Q: How does a small helical protein grip a surface where greasy phenylalanines lie among charged side chains? That is the problem at this site on an N-acetyltransferase from Bacteroidota.

Target: MIKFIETERLVLYPCTQQMAEAAIQGNKALAKLLQVNVPQVWTEFGAPAFTFTLEKMRLFPDEFGWLTYLPVYKPDNMLVGSCGYTGKPDAGGMVEIGYEVAPHYRNRGIATEIASALIAHAFEFNEVLIVQAHTLAEKNASGKVLQNCGMILTDEIMHPQDGKLWLWKLHRNQYNK

Starting minibinder: MRRRPNREWSYEEMEEFVDELADDPGLSEDEVVRRFARAVAGSLSGWTEFRFIRRILRRFAER

Predicted complex (target, then binder):
């Protein structure tokens, strides 16, 4: 059973191997497969991210639903970014979320809607105890999104190449469901 | 994932591996990403995944 996540304005489709293959081929192939509009620019990472995801899917087929999702904005029938998790819950019950929104669709609350949906979906599974995310250690739109979703800045991490990062967490007991 | 178990990879080791692959004129960007994914996919955080994808993109843009 394909388990998509639906919100007021979005459908988040779990990326299948076929979808990853289409994304690697290009925007036209993906648009044809999904029967949606695909903008010229919707992902910072492009085909390499989907190559990586496809290999991960092949290595770990039991992680389906805990990897990439493709968010479609219902009013425009438009793919508006990419999002999802970076693996099934670990031994401590942690999952990590990520998201990006196509440039033309930013500043409309879509990133917050995506992040809130990913958080809520994760906590439907009893083994999930913590949702986390990383941002650069600076005030930015990504941090604002996470703050609006109720995530709490818990740690600052020094990364040799990116400088300081902020780690954001939301524990199940802090989540009001 | 025979070449190096990824349980104990340092950032520097991952950078060296990616750079070695990216320096091989016989490997495409796609092949570099696939080989990196096979070596490390079971152990990376999301930030680290995107970081190394970004590094690979940068290396191939410089060609």
């Amino acid at each position: 059973m394909i388990k998509f996540i639906e919100t007021e304005r979005l459908v988040l489709y779990p990326c299948t191997q076929q979808m990853a293959e289409a994304a690697i081929q290009g925007n036209k192939a993906l648009a044809k497969l999904l029967q949606v509009n695909v903008p010229q620019v919707w992902t910072e990472f492009g085909a390499p991210a989907f190559t990586f995801t496809l290999e991960k899917m092949r290595l770990f087929p039991d992680e389906f639903g805990w990897l990439t999702y493709l968010p479609v904005y219902k009013p425009d029938n438009m793919l508006v970014g990419s999002c999802g998790y970076t693996g099934k819950p670990d031994a401590g019950g942690m999952v990590e979320i990520g998201y990006e929104v196509a440039p033309h669709y930013r500043n409309r609350g879509i990133a917050t809607e995506i992040a809130s949906a990913l958080i809520a979906h994760a906590f439907e599974f009893n083994e999930v105890l913590i949702v986390q995310a990383h941002t650069l250690a600076e005030k930015n739109a990504s941090g604002k999104v996470l703050q609006n979703c109720g995530m709490i800045l818990t740690d600052e991490i020094m990364h040799p190449q990116d400088g300081k990062l902020w780690l954001w967490k939301l524990h199940r007991n802090q989540y009001n469901k | 994932m025979r070449r190096r178990p990824n349980r104990e990879w340092s950032y520097e080791e991952m950078e060296e591996f990616v750079d070695e692959l990216a320096d091989d004129p016989g490997l495409s960007e796609d092949e570099v990403v696939r080989r990196f994914a096979r070596a490390v996919a079971g152990s990376l955080s999301g930030w680290t995944e995107f970081r190394f994808i970004r590094r690979i993109l940068r290396r191939f843009a410089e060609r």

A: It has to cover the rings while giving nearby charges partners or access to water. All structures and binding effects here are computed, not measured.

Q: The starting binder is the baseline. What does Tyr11→Gln/Arg54→Thr do to it?

A: Predicted affinity decreases sharply, and no reliable pose emerges. Tyr11, in the first helix, has no stable contact, but Arg54, in the third, pairs with the target's Glu44 and rests on its Phe45. Threonine is short and uncharged, so losing that pairing is a plausible cause.

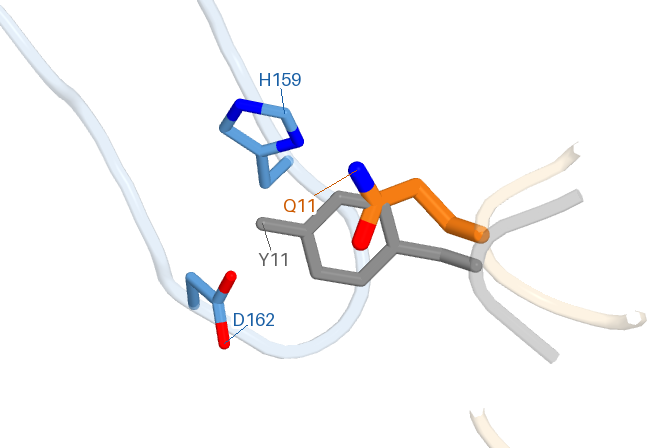
Tyr11→Gln near the target's His159 and Asp162, with the old side chain gray, the new one orange and target residues blue. Throughout, dashed lines are the polar contacts of just the one model drawn; the description keeps to bonds found in a majority of the models.

Q: What about Ala37→Leu/Ala41→Val?

A: Again predicted affinity decreases steeply, leaving the binder's placement uncertain. Ala37, in the second helix, sits against the target's Phe52 and Glu55, while Ala41, in the following loop, grazes the surface. Leucine may be too large for the space at 37.

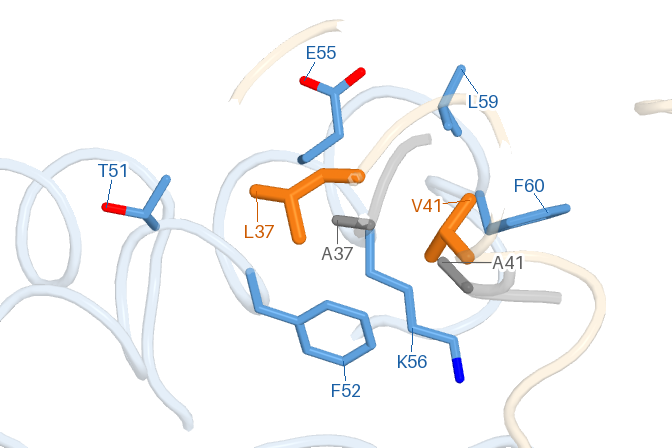
Ala37→Leu/Ala41→Val beside the target's Phe52, Glu55, Lys56, Leu59 and Phe60.

Q: And Asp30→Trp/Ala41→Ile?

A: Predicted affinity decreases, with no dependable pose. Tryptophan probably cannot reproduce the hydrogen bond from Asp30, in the second helix, to the target's Thr51. The branched isoleucine might also fit the loop poorly.

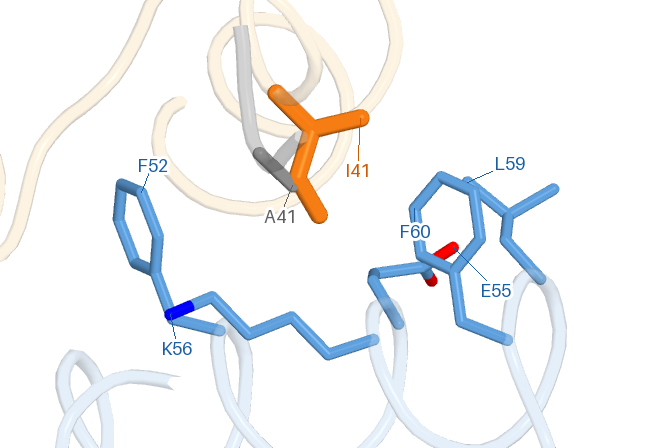
Ala41→Ile near the target's Lys56, Leu59 and Phe60.

Q: How does Ala37→Phe/Arg54→Asn fare?

A: There is a large decrease in predicted affinity, and the complex is poorly defined. A ring replaces the methyl group facing the target's Phe52, and asparagine cannot form a salt bridge with its Glu44. Either could be responsible.

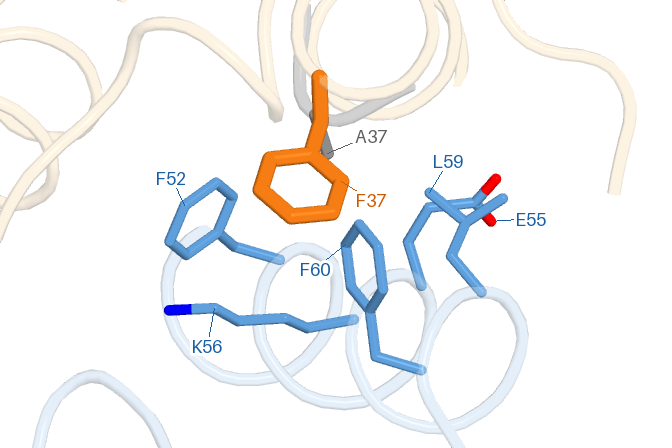
Ala37→Phe by the target's Phe52 and Glu55.

Q: What comes of Glu15→Thr/Ser45→Thr/Leu57→Ile?

A: Predicted affinity increases, making this the baseline. Ile57, in the third helix, covers the target's Phe45 and Pro48 as leucine does, and Thr45, in the loop, only brushes its Thr86. The hydrogen bonds from binder positions 15 and 55 to the target's Gln161 disappear, so they seem dispensable. The contacts don't explain the gain.

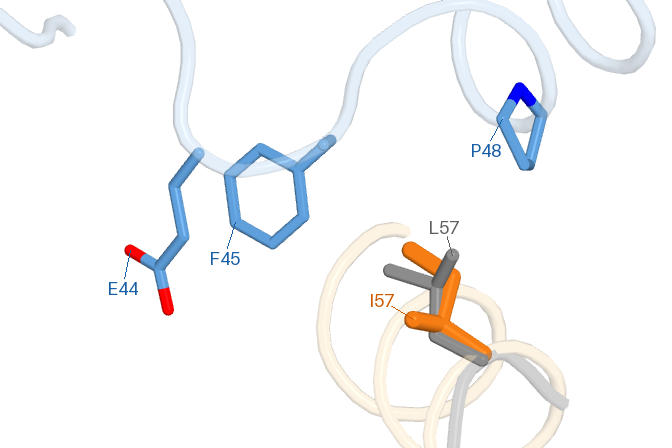
Leu57→Ile beside the target's Glu44, Phe45 and Pro48.

Q: What does Leu44→Ile/Ile53→Val do?

A: Predicted affinity is essentially unchanged, and the baseline stays. Val53, in the third helix, keeps isoleucine's contacts with the target's Pro48, Ala49 and Phe52. Loop residue 44 eases off that Phe52 while the binder's Val40 settles onto it, perhaps compensating.

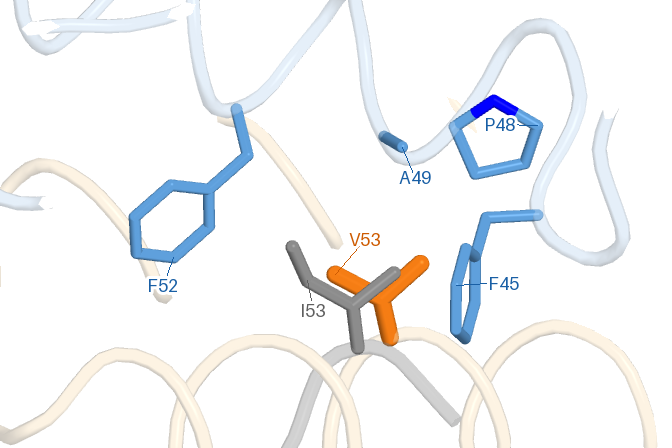
Ile53→Val among the target's Phe45, Pro48, Ala49 and Phe52.

Q: And Thr15→Arg/Thr48→Glu?

A: This step increases predicted affinity and becomes the baseline. Neither threonine holds a lasting contact. Arg15 just reaches the target's Gln161, Glu48 in the third helix finds no steady partner, and the binder's Arg54 leaves the target's Phe45. Longer-range electrostatics or helix stability might help, since both new residues suit helices better than threonine.

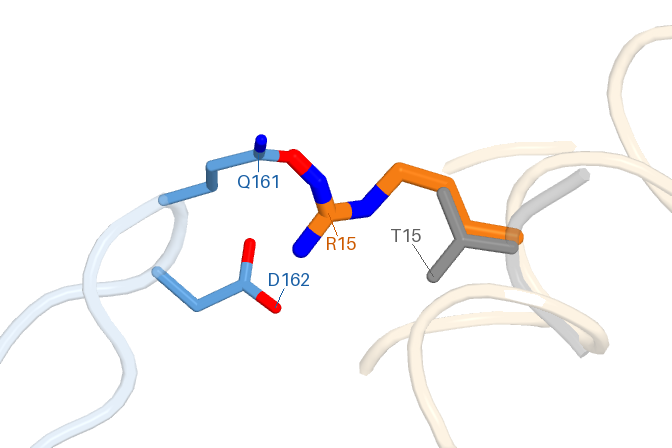
Thr15→Arg near the target's Gln161 and Asp162.

Q: What follows from Tyr11→Arg/Arg38→Met?

A: A decrease in predicted affinity. In this baseline Tyr11 rests on the target's His159, a contact arginine fails to keep. Met38, in the second helix, touches the target's Glu55 but cannot replace Arg38's salt bridge to it. The binder's Leu44 also leaves the target's Phe52. Each loss could contribute.

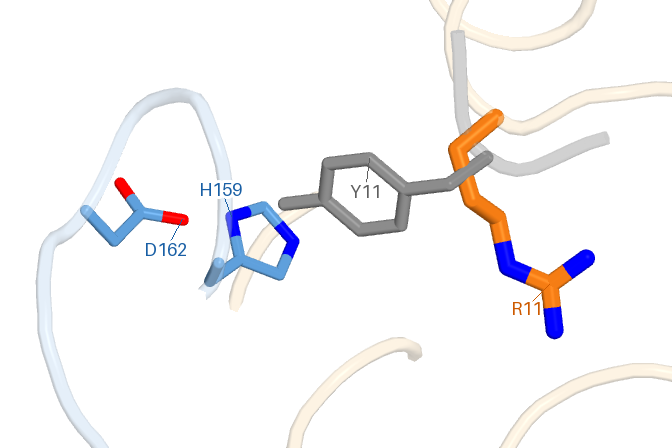
Tyr11→Arg near the target's His159 and Asp162.

Q: How about Gly46→Asn/Glu49→Asp?

A: Predicted affinity decreases greatly, and no convincing pose remains. Early in the third helix, Gly46's backbone hydrogen-bonds to the target's Glu96, an approach any side chain might obstruct. Glu49 lies against the target's Phe52 and pairs with its Lys56. Aspartate keeps the charge but may lack the reach.

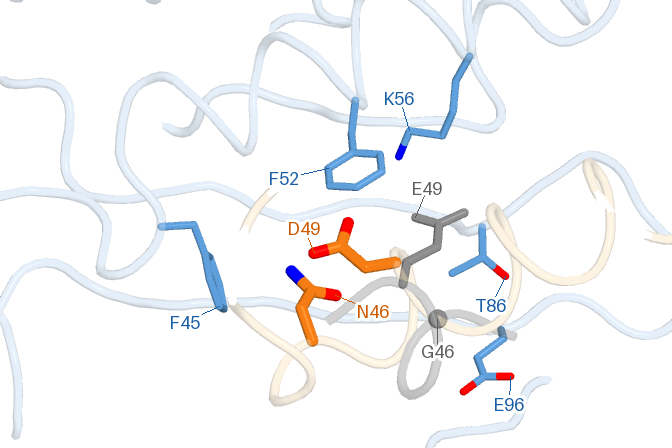
Gly46→Asn/Glu49→Asp by the target's Phe52, Lys56 and Glu96.

Q: What happens with Phe50→Asn/Ile57→Met?

A: Predicted affinity increases, and both replacements join the baseline. Asn50, in the third helix, still touches the target's Phe45, so a ring seems unnecessary there. Met57 keeps the contacts with its Phe45 and Pro48, and being flexible may fit them better. The binder's Thr45 gains the target's His134, while Leu44 loses its contact with the target's Phe52. Neither replacement can be credited alone.

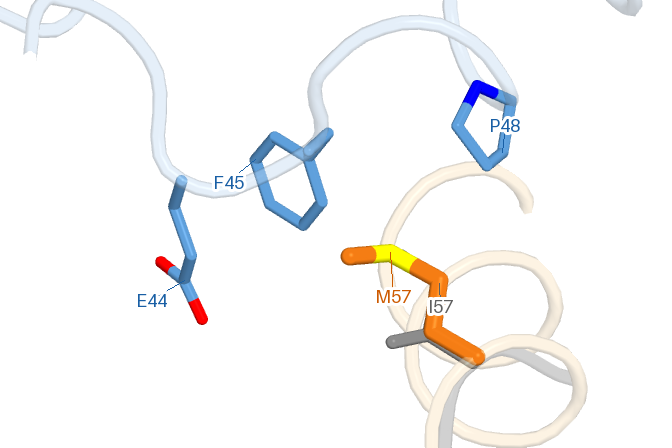
Ile57→Met next to the target's Glu44, Phe45 and Pro48.

Q: And Glu48→Phe/Arg51→Asp?

A: Predicted affinity decreases markedly. Phe48 lies against the target's His159, which glutamate only skims, and the binder's Ala41 gains the target's Phe60. But Arg51, in the third helix, has a salt bridge with the target's Asp162, and aspartate puts two negative charges together. That repulsion probably outweighs the added packing.

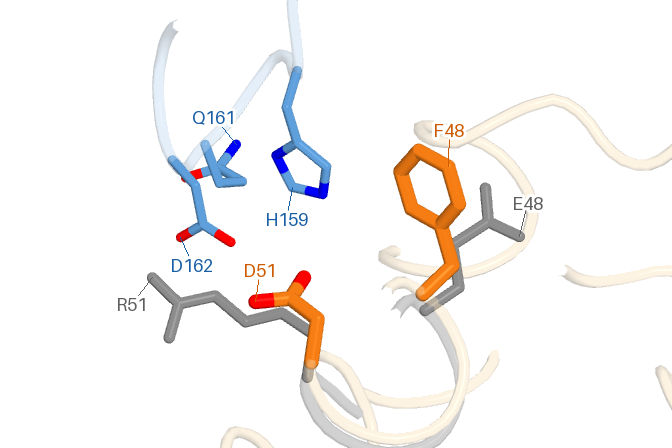
Glu48→Phe/Arg51→Asp near the target's His159, Gln161 and Asp162.

Q: What does Asp30→Gln/Arg34→Thr/Trp47→Thr give?

A: It decreases predicted affinity. Gln30 touches the target's Thr51 without the hydrogen bond, while Thr34, like arginine, meets its Glu55. In the third helix, Trp47 spans the target's His134 and Asp162, whereas threonine touches only its Leu165. Losing the broad ring, the hydrogen bond or both likely matters.

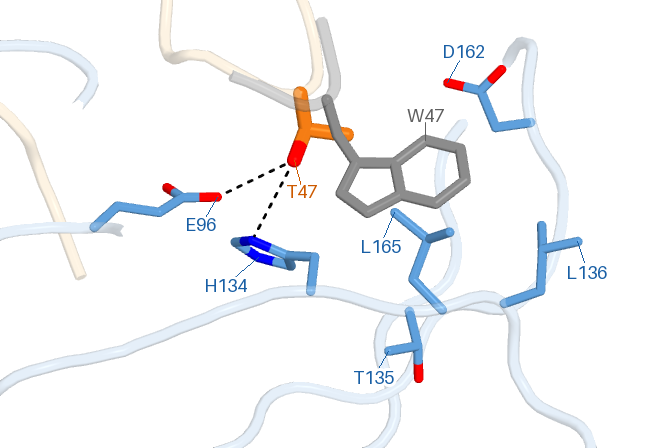
Trp47→Thr by the target's His134, Asp162 and Leu165.

Q: How does Val40→Ala/Ala41→Tyr compare?

A: Predicted affinity holds about level, so the baseline stands. Tyr41 extends to the target's Lys56 and Phe60 and hydrogen-bonds to its Glu63, while the binder's Arg3 and Arg38 pick up contacts nearby. Ala40, however, gives up valine's hold on the target's Phe52. Gains and losses may cancel, and position 41 evidently has room for a ring, at least alongside Ala40.

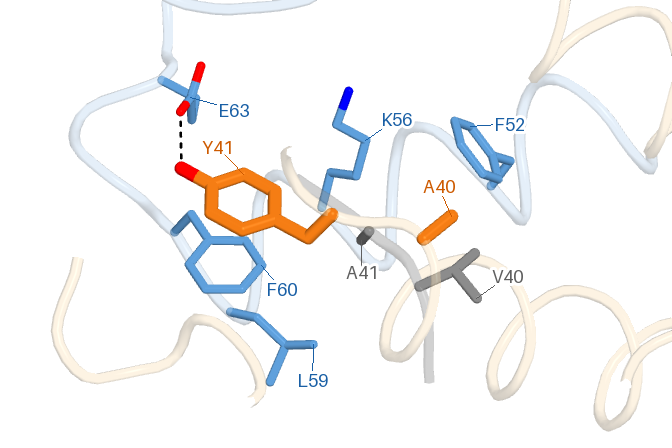
Val40→Ala/Ala41→Tyr near the target's Phe52, Lys56, Phe60 and Glu63.

Q: And Phe36→Trp/Met57→Val?

A: Here predicted affinity decreases. Trp36, in the second helix, still meets the target's Phe52, but Val57 keeps only its Pro48 and loses Phe45. Leucine, isoleucine and methionine all reach both, suggesting valine is too short. Tryptophan's bulk may contribute too, and contact with the target's Asp162 passes from the binder's Trp47 to Tyr11.

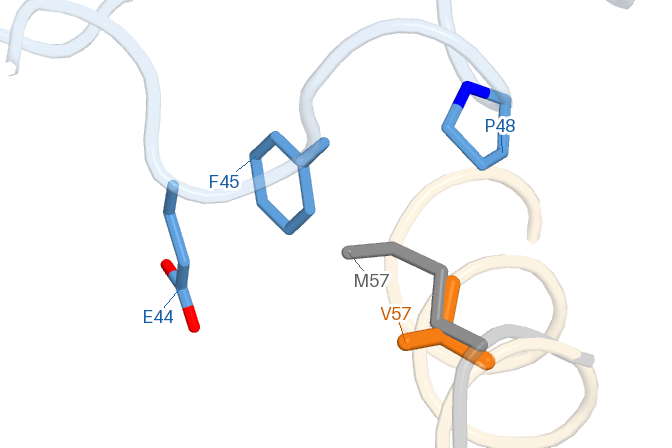
Met57→Val beside the target's Phe45 and Pro48.

Q: What about Glu29→Gln/Glu48→Arg?

A: The decrease in predicted affinity is large. At the start of the second helix, Gln29 loosens glutamate's contact with the target's Pro48, and Arg48 merely grazes its His159. The binder's Thr45 and Trp47 lose the target's His134 and Asp162, respectively, though new contacts form elsewhere. Removing two negative charges and adding a positive one may matter, as the contacts hardly explain so large a change.

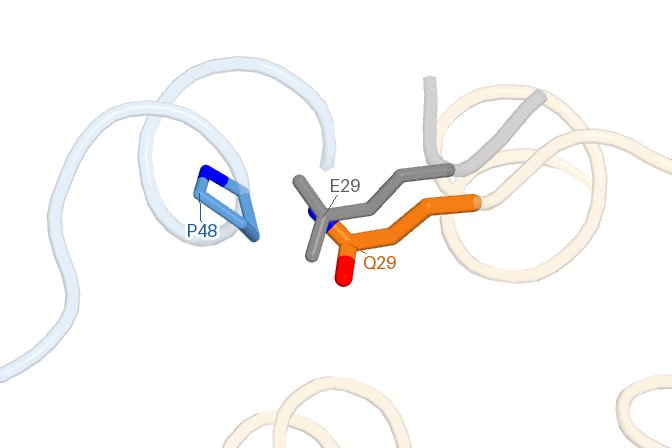
Glu29→Gln next to the target's Pro48.

Q: What does Thr45→Ser/Glu48→Asp change?

A: Predicted affinity barely moves, and the baseline is kept. Asp48 hydrogen-bonds to the target's His159 and the binder's Trp47 to the target's Asp162, while Ser45 weakens the contact with the target's His134. New hydrogen bonds may bring little when they replace bonds to water.

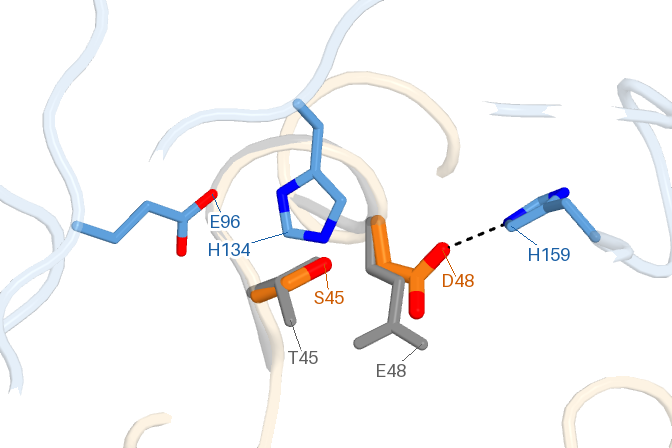
Thr45→Ser/Glu48→Asp near the target's Glu96, His134 and His159.

Q: And Arg34→Met/Ala37→Pro?

A: Predicted affinity decreases drastically, with no trustworthy pose. Both original residues lean on the target's Glu55, and Ala37 also on its Phe52. Proline lacks the backbone hydrogen a helix needs, so it probably distorts the second helix at a close contact.

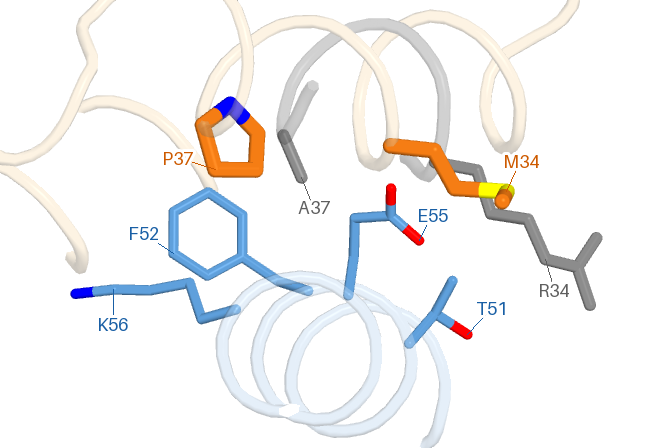
Arg34→Met/Ala37→Pro by the target's Thr51, Phe52, Glu55 and Lys56.

Q: How does Tyr11→Asn/Arg55→Glu turn out?

A: Predicted affinity decreases. Tyr11 now covers the target's His159, Pro160 and Gln161, and asparagine retains only the proline. Glu55, in the binder's third helix, loses arginine's faint contact with that Gln161, and the binder's Arg3 comes close to the target's like-charged Lys56. The reduced loop coverage is a likely contributor.

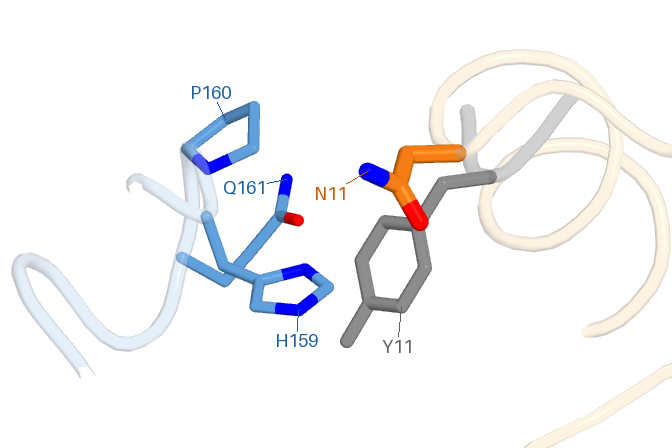
Tyr11→Asn beside the target's His159, Pro160 and Gln161.

Q: Which design is best overall?

A: The baseline carrying Glu15→Arg/Ser45→Thr/Thr48→Glu/Phe50→Asn/Leu57→Met. Its predicted affinity is far above the starting binder's, and its interface is modelled with confidence.

Final minibinder: MRRRPNREWSYEEMREFVDELADDPGLSEDEVVRRFARAVAGSLTGWEENRFIRRIMRRFAER

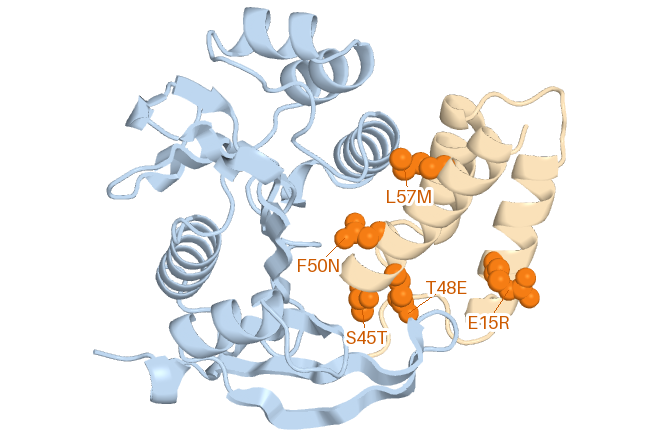
The final complex, with the target pale blue, the binder pale orange and side chains that differ from the start as orange spheres.

Q: So what does this target want from a binder?

A: The predictions favor nonpolar cover for the target's Phe45, Pro48 and Phe52, supplied by the binder's Val33, Phe36, Val40, Ile53 and a side chain longer than valine at 57. They favor small residues where the binder comes close, at Ala37 and Gly46, and broad rings at Tyr11 and Trp47 against the target's loop from His159 to Asp162.

Around that core, the binder's Arg38, Arg51 and Arg54 pair with the target's Glu55, Asp162 and Glu44, respectively. The binder's Glu49 meets the target's Lys56, its Asp30 hydrogen-bonds to the target's Thr51, and either acidic residue appears to suit binder position 48.

The predictions argue against bulk or proline at binder position 37, negative charge at 51, and shortening side chains that make salt bridges. Extra contacts alone do not ensure higher predicted affinity. Every step combines replacements, so each single-position preference remains an inference.